# Side-chain swaps in a minibinder against a phage baseplate plug protein

The target was a phage baseplate plug family protein from Ruminococcus, or possibly one domain of it. Its site combined a largely hydrophobic patch of strands with loops near both ends of the chain.

Target sequence: MRSRIEVDKNKMPYQFQIMLGGSIYSMEWQYNSTSRRFTCTLCDAQGMPLVYGEPLIYGNPLFAALSHGEILPPMEIMPLDESGETQEITWENFGETVFLTLDDEGESV

Starting binder, 67 residues: RLRALFVSEDRTVAVLYLTPRTLERALTGSVTWYEIRRVKTPDGEDAYLISFRTRDGREYDIVARER

Structure prediction before any mutation:
Amino acid sequence: MRSRIEVDKNKMPYQFQIMLGGSIYSMEWQYNSTSRRFTCTLCDAQGMPLVYGEPLIYGNPLFAALSHGEILPPMEIMPLDESGETQEITWENFGETVFLTLDDEGESV
Amino acid sequence: RLRALFVSEDRTVAVLYLTPRTLERALTGSVTWYEIRRVKTPDGEDAYLISFRTRDGREYDIVARER
Repeated sequence: MRSRIEVDKNKMPYQFQIMLGGSIYSMEWQYNSTSRRFTCTLCDAQGMPLVYGEPLIYGNPLFAALSHGEILPPMEIMPLDESGETQEITWENFGETVFLTLDDEGESV
Repeated sequence: RLRALFVSEDRTVAVLYLTPRTLERALTGSVTWYEIRRVKTPDGEDAYLISFRTRDGREYDIVARER
């Protein structure tokens, strides 16, 4: 079972601070019911925005299209159903069968 | 696996499910010190209170229990 971040869809829109790879970040989570997508805005510990409105796409690491610098979280954060029964993110399955998982120790999907 | 509550200075709470190795790496890589104490949750269960200071001098708490 991989490490994961619990994001409560029923609290959206909301934000929290979190330690990732020894650095503090702020994540702001939203759900857009028109596009049916979850999005994450990532800030550093000082509140400096690093990524605006990154969409959550099944099986794709967050921030993958961006150059990883020393300021982004140093791990893959990816929505997955580890059972393999689901291959998309919906409002209904997020936080139920599809979880925001962390790559701890270089393990990939 | 640990269910960890990261409590920020402004009292927001992140909830994570972590392997012990992931938690260890976070603490050893980026903090100037940390301390672990055994505590009881309000529901009477055992948990660990991990207090730590980052390199910029700010202090944080994590409350973690096994799941």

Every statement about binding here traces back to a prediction, and the structures too were computed rather than measured.

In the starting model, the binder's second strand paired through V15 and Y17 with the backbone of target E6 and R4. Binder F6, A14, L16, F52 and Y60 covered the patch formed by target F16 to M19 and I24, while binder T19 and T22 hydrogen-bonded to target D104. Each variant was built on the current lead, the best design up to that point, and compared with it.

## 1. V15T/A26L

V15T/A26L was expected to make little difference, and the starting design remained the lead. Binder V15 had paired with target E6, while A26, in the binder's helix, had only grazed target M19 and G22. The variant could not be placed reliably, so its contacts were unknown.

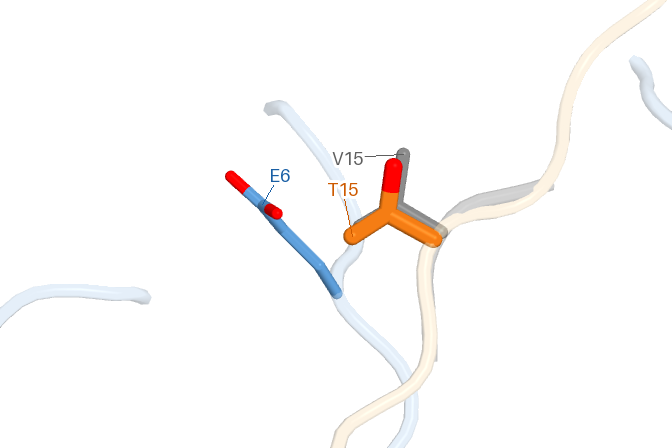
V15T beside target E6, with the old side chain in gray, the new one in orange and the target in blue. The close-ups each come from a single predicted structure, whose polar contacts are dashed; the text follows the consensus of the predictions, so the two can differ.

## 2. F6V/T22S

F6V/T22S was expected to hurt binding and was dropped. From the binder's first strand, F6 had spanned target Q17, I18, M19 and I24, and binder T22 had hydrogen-bonded to target D104. Valine probably covered less of the patch than a phenyl ring, but no dependable pose emerged and neither swap was tested alone.

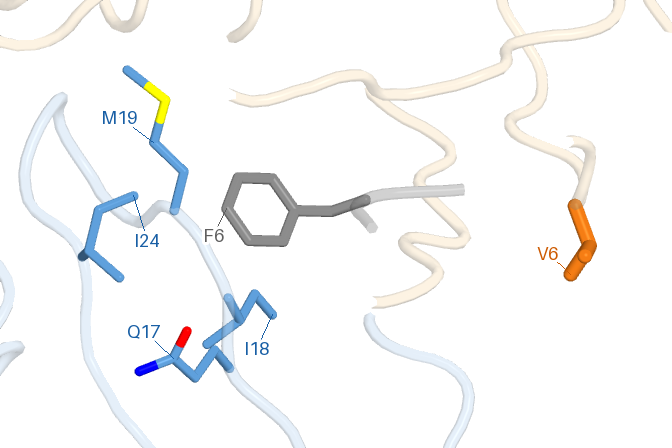
F6V, laid onto the earlier design's pose, with target Q17, I18, M19 and I24.

## 3. R1M/G29E

R1M/G29E was expected to help greatly and became the current lead. Methionine at the binder's N-terminus kept the contact with target M1 and removed a positively charged side chain from beside target R4. Binder position 29, in the helix, had no steady target contact before or after.

Elsewhere, binder T54 and Y60 gained contact with target M19 and binder T22 with target S3, while binder S30 loosened from target G22. Relief of charge repulsion was a plausible cause of the gain, although the two swaps were not separated.

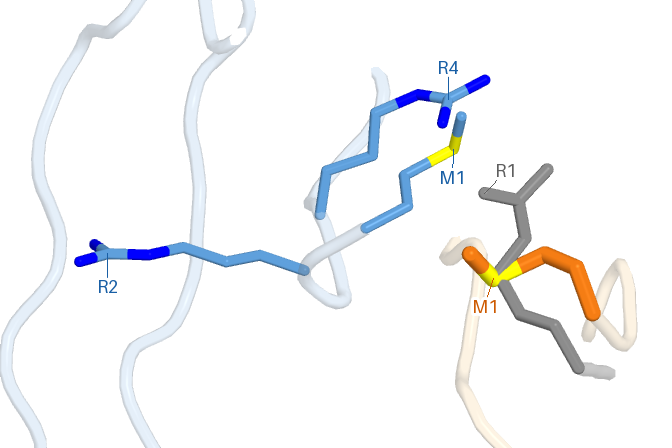
R1M with target M1, R2 and R4.

## 4. R3W

The single swap R3W was expected to hurt severely and was discarded. R3, on the binder's first strand, had formed a salt bridge with target E6 at the start but only brushed it in the current lead. A bulky, uncharged ring may have suited this acidic neighbor poorly, though the variant gave no reliable pose to show it.

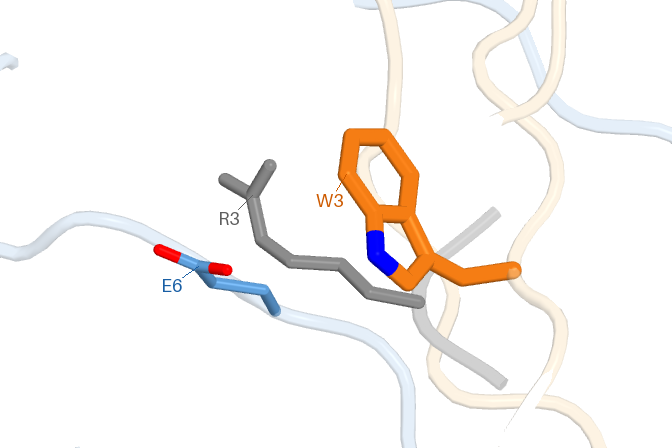
R3W with target E6.

## 5. T12K/A14S

T12K/A14S was expected to hurt badly, so the lead stood. On the binder's second strand, T12 had touched target F16 and hydrogen-bonded to the backbone of target Q17, and binder A14 had sat against target F16 and I18. Added charge or polarity beside these hydrophobic residues may have been costly, but the variant's placement was uncertain.

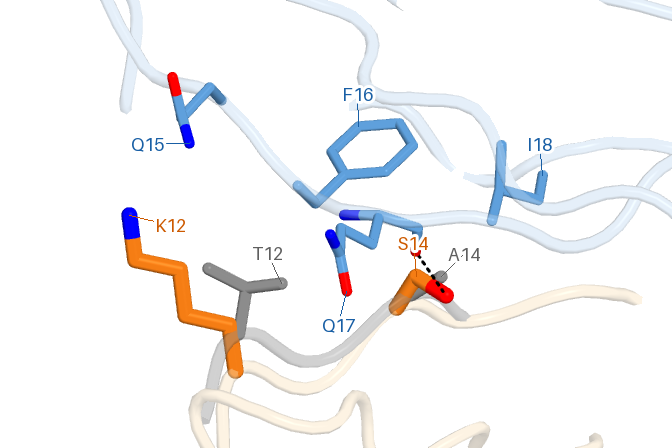
T12K/A14S with target Q15, F16, Q17 and I18.

## 6. F6W/A14L

Enlarging two side chains with F6W/A14L was expected to hurt, and neither swap was kept. Binder W6 held target M19 and I24 but no longer reached target Q17 and I18, while binder L14 stayed on target F16 and I18. Binder L16 shifted from target I18 to I5, and binder T12 lost its hydrogen bond to target Q17. These shifts suggested crowding over the hydrophobic patch.

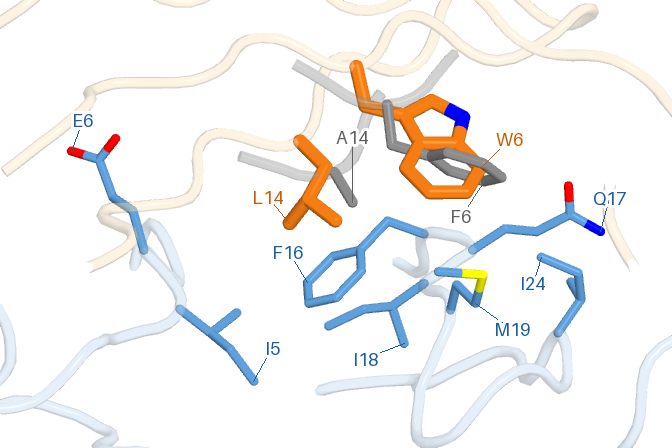
F6W/A14L with target residues including F16, Q17, I18, M19 and I24.

## 7. V13I/S30Y

V13I/S30Y was expected to hurt substantially and was set aside. Both new side chains made closer contact: binder I13, on the second strand, with target Q17, and binder Y30, in a loop, with target G21 and G22. However, binder F6 and S8 lost target Q17, and binder T12 lost target F16. The new packing may have displaced more useful contacts.

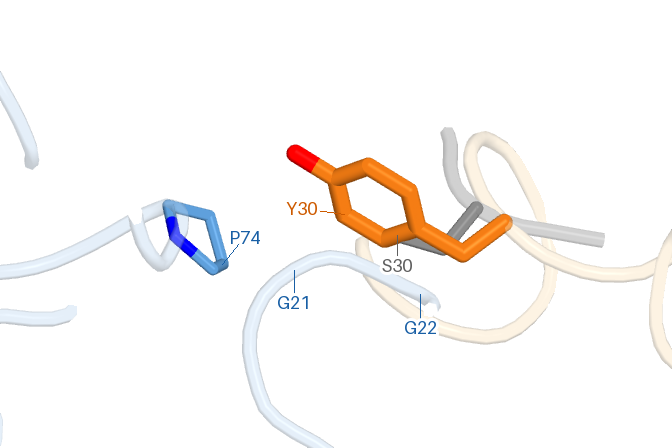
S30Y with target G21, G22 and P74.

## 8. F52L

F52L was expected to help and was carried into the current lead. This position on the binder's fourth strand rested against target M19 before and after, so the contacts alone did not explain the gain. A smaller aliphatic side chain may have fitted the methionine better than a rigid ring.

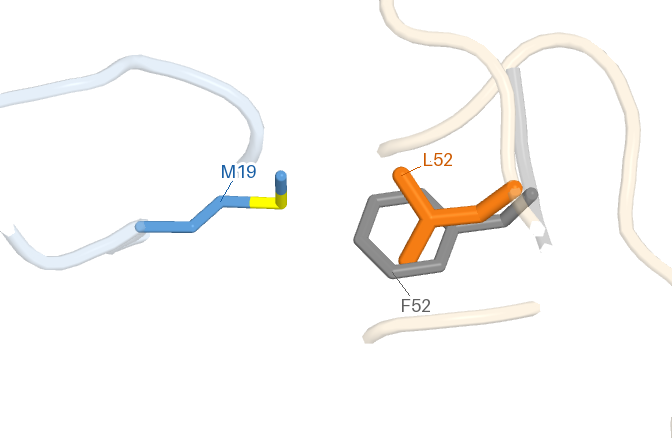
F52L with target M19.

## 9. A14F

On its own, A14F was expected to hurt greatly, and alanine was retained. Its methyl group had lain against target F16 and I18. No trustworthy pose was obtained, but the result suggested too little room for a ring, consistent with the setback when leucine occupied this position in variant 6.

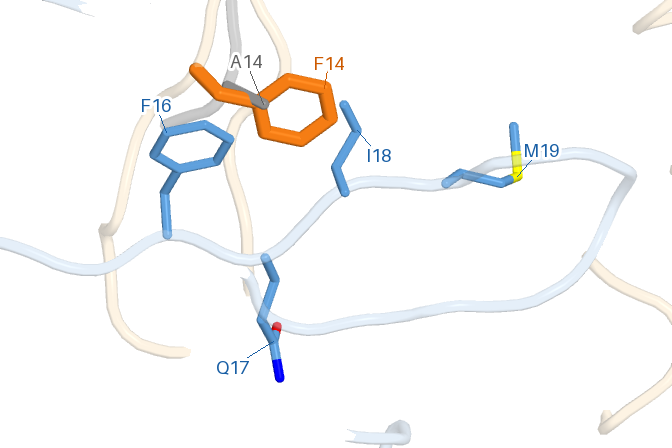
A14F with target F16, Q17, I18 and M19.

## 10. L16W/L52Y

L16W/L52Y was expected to hurt sharply and was not adopted. Binder W16 extended from target I18 onto M19, which binder Y52 also still touched. Binder F6 lost both of those target residues, although binder R3 regained its salt bridge with target E6. One or both larger rings probably pushed F6 off part of the patch.

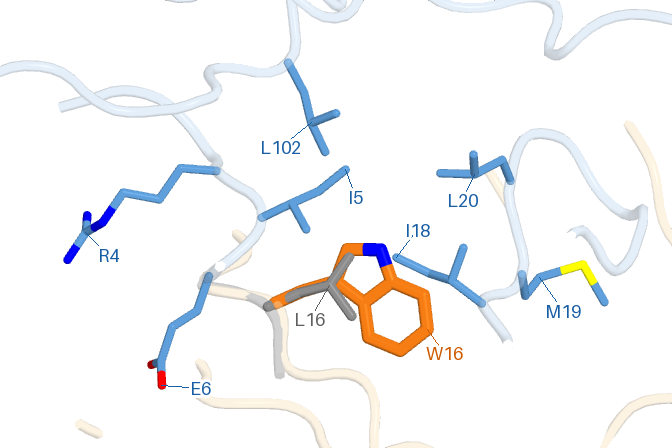
L16W with target residues including I5, I18, M19 and L102.

## 11. V13L/T54I

V13L/T54I was expected to help, and both swaps entered the current lead. Binder L13 lay against target Q17, where valine had only skimmed target F16. On the binder's fourth strand, position 54 moved from target M19 to I24, which binder R58 now also touched. The salt bridge from binder R3 to target E6 returned, while binder S8 and T12 lost their contacts around target F16 and Q17. Added nonpolar packing may have outweighed those losses, but neither swap could be credited alone.

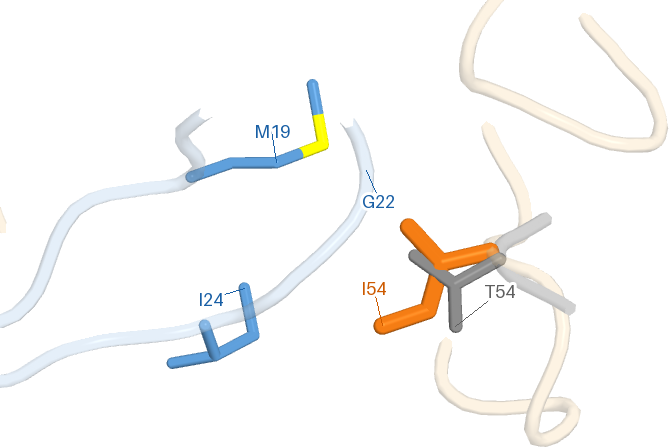
T54I with target M19, G22 and I24.

## 12. T22A/Y60F

T22A/Y60F was expected neither to help nor to hurt, leaving the lead unchanged. Binder T22 had hydrogen-bonded to target S3 and D104 and touched target V109, whereas alanine scarcely reached target S3. F60, on the binder's fifth strand, kept the contact with target I24. Neither hydroxyl group appeared essential.

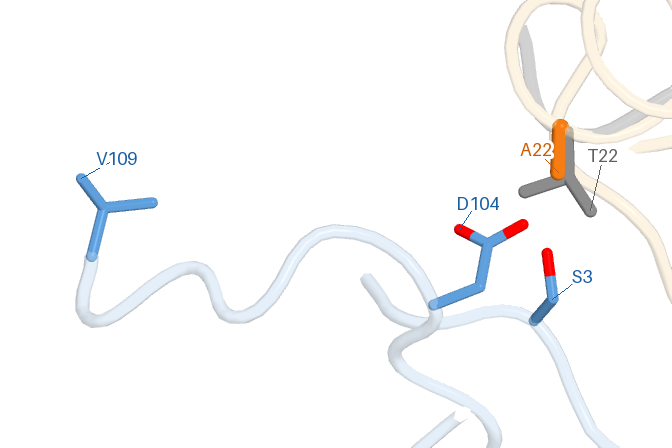
T22A with target S3, D104 and V109.

## 13. L13R/S30D

Introducing charges with L13R/S30D was expected to hurt, and the variant was dropped. Binder R13 gave up the packing on target Q17, and binder D30 lay against target G21 and G22. Binder S8, D10 and T12 picked up contacts around target F16 and Q17, but binder R3 lost its salt bridge and binder R58 left target I24. Losing the leucine or placing a carboxylate against an uncharged loop could each have contributed.

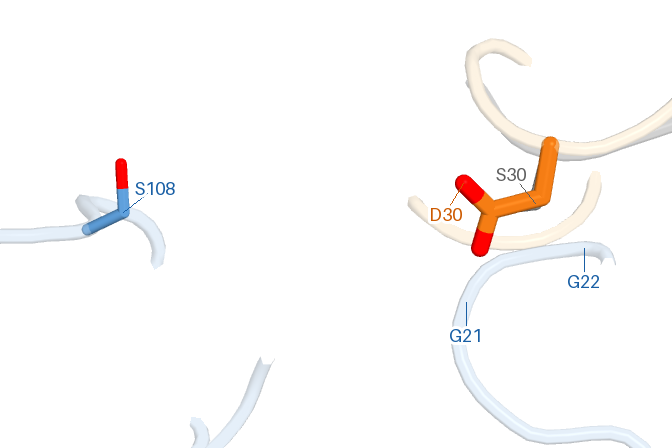
S30D with target G21, G22 and S108.

## 14. A14S/V15T

Predicted binding was about the same with A14S/V15T, which was not carried forward. Both residues kept their packing and added hydrogen bonds, binder S14 to the backbone of target Q17 and binder T15 to target E6. These bonds may only have repaid the cost of taking the hydroxyls out of water. The tolerance of serine pointed to T12K as the likelier problem in variant 5, although the lead had since changed.

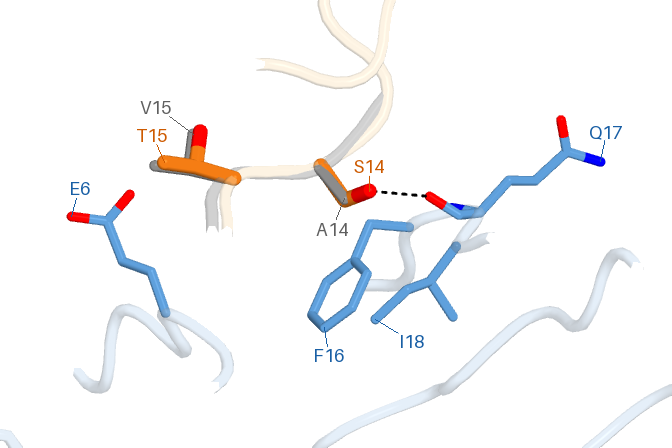
A14S/V15T with target E6, F16, Q17 and I18.

## 15. F6L/T28R

F6L/T28R was expected to hurt, and the lead held. Binder L6 touched target I18 and M19 but missed Q17 and I24, and binder I54 and R58 also lost target I24. Position 28 in the binder's helix had no steady target contact in either form, so reduced coverage at position 6 was the likelier, though unproven, explanation.

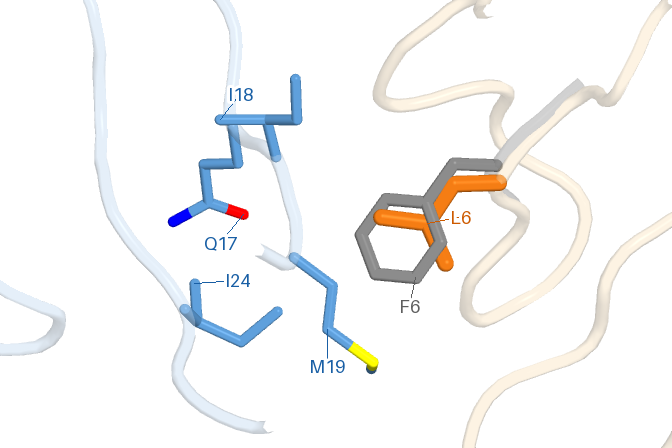
F6L with target Q17, I18, M19 and I24.

## 16. L16M/T22A

No appreciable change was expected from L16M/T22A, and it was not kept. Binder M16 retained target I18 and also reached target I5, while binder A22 again lost the hydrogen bonds to target S3 and D104. The swaps may have been individually neutral or may have offset each other.

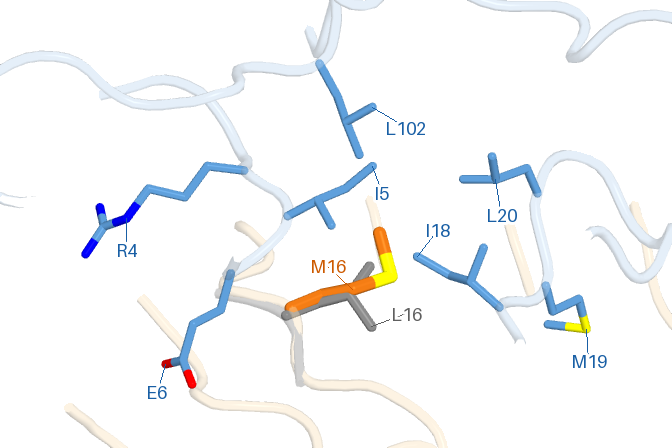
L16M with target residues including I5, I18 and L102.

## 17. A14S/L16M

A14S/L16M was expected to be roughly neutral and did not replace the lead. Binder S14 hydrogen-bonded to the backbone of target Q17, and binder M16 touched target I5, I18 and L102. As in variant 14, binder F6 lost target Q17 and binder R58 lost target I24, so the interface appeared to trade some contacts for others.

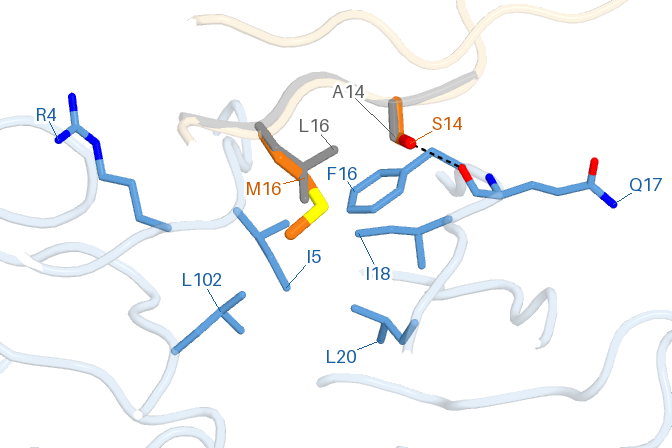
A14S/L16M with target residues including I5, F16, Q17, I18 and L102.

## The final design and what the target favors

The best design was variant 11, which carried R1M/V13L/G29E/F52L/T54I and was predicted to bind far better than the start.

Final sequence: MLRALFVSEDRTLAVLYLTPRTLERALTESVTWYEIRRVKTPDGEDAYLISLRIRDGREYDIVARER

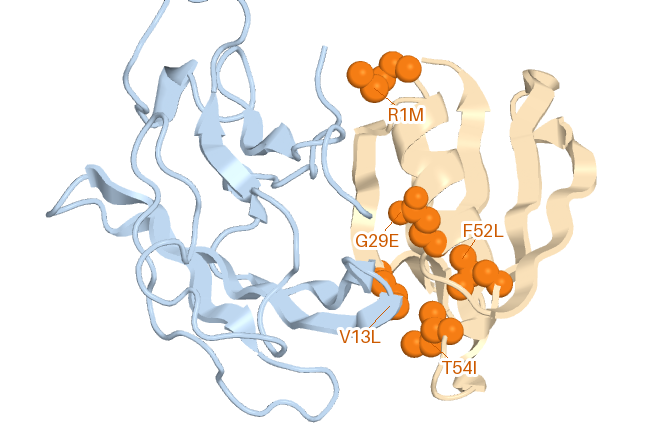
The final complex, with the target in pale blue, the binder in pale orange and the side chains that differ from the start as orange spheres.

The predictions favored a binder that paired V15 and Y17 with the backbone of target E6 and R4 and covered the hydrophobic patch with closely sized side chains. That meant phenylalanine at binder position 6, alanine or serine at 14, and leucine or methionine at 16. Leucine was preferred at binder position 52, against target M19, and binder L13 and I54 were favored as a pair, against target Q17 and I24.

Near the target's N-terminus, the predictions favored keeping binder R3 beside target E6 and placing an uncharged methionine at binder position 1, a swap tested only with G29E. The hydroxyls of binder T22 and Y60 appeared dispensable, and extra hydrogen bonds from positions 14 and 15 brought no predicted gain.

The clearest things to avoid were tryptophan at binder position 3 and phenylalanine at 14. On the less direct evidence of paired swaps, the predictions also disfavored replacing binder F6, adding large rings at 16, 30 or 52, and introducing charges at 12, 13 or 30.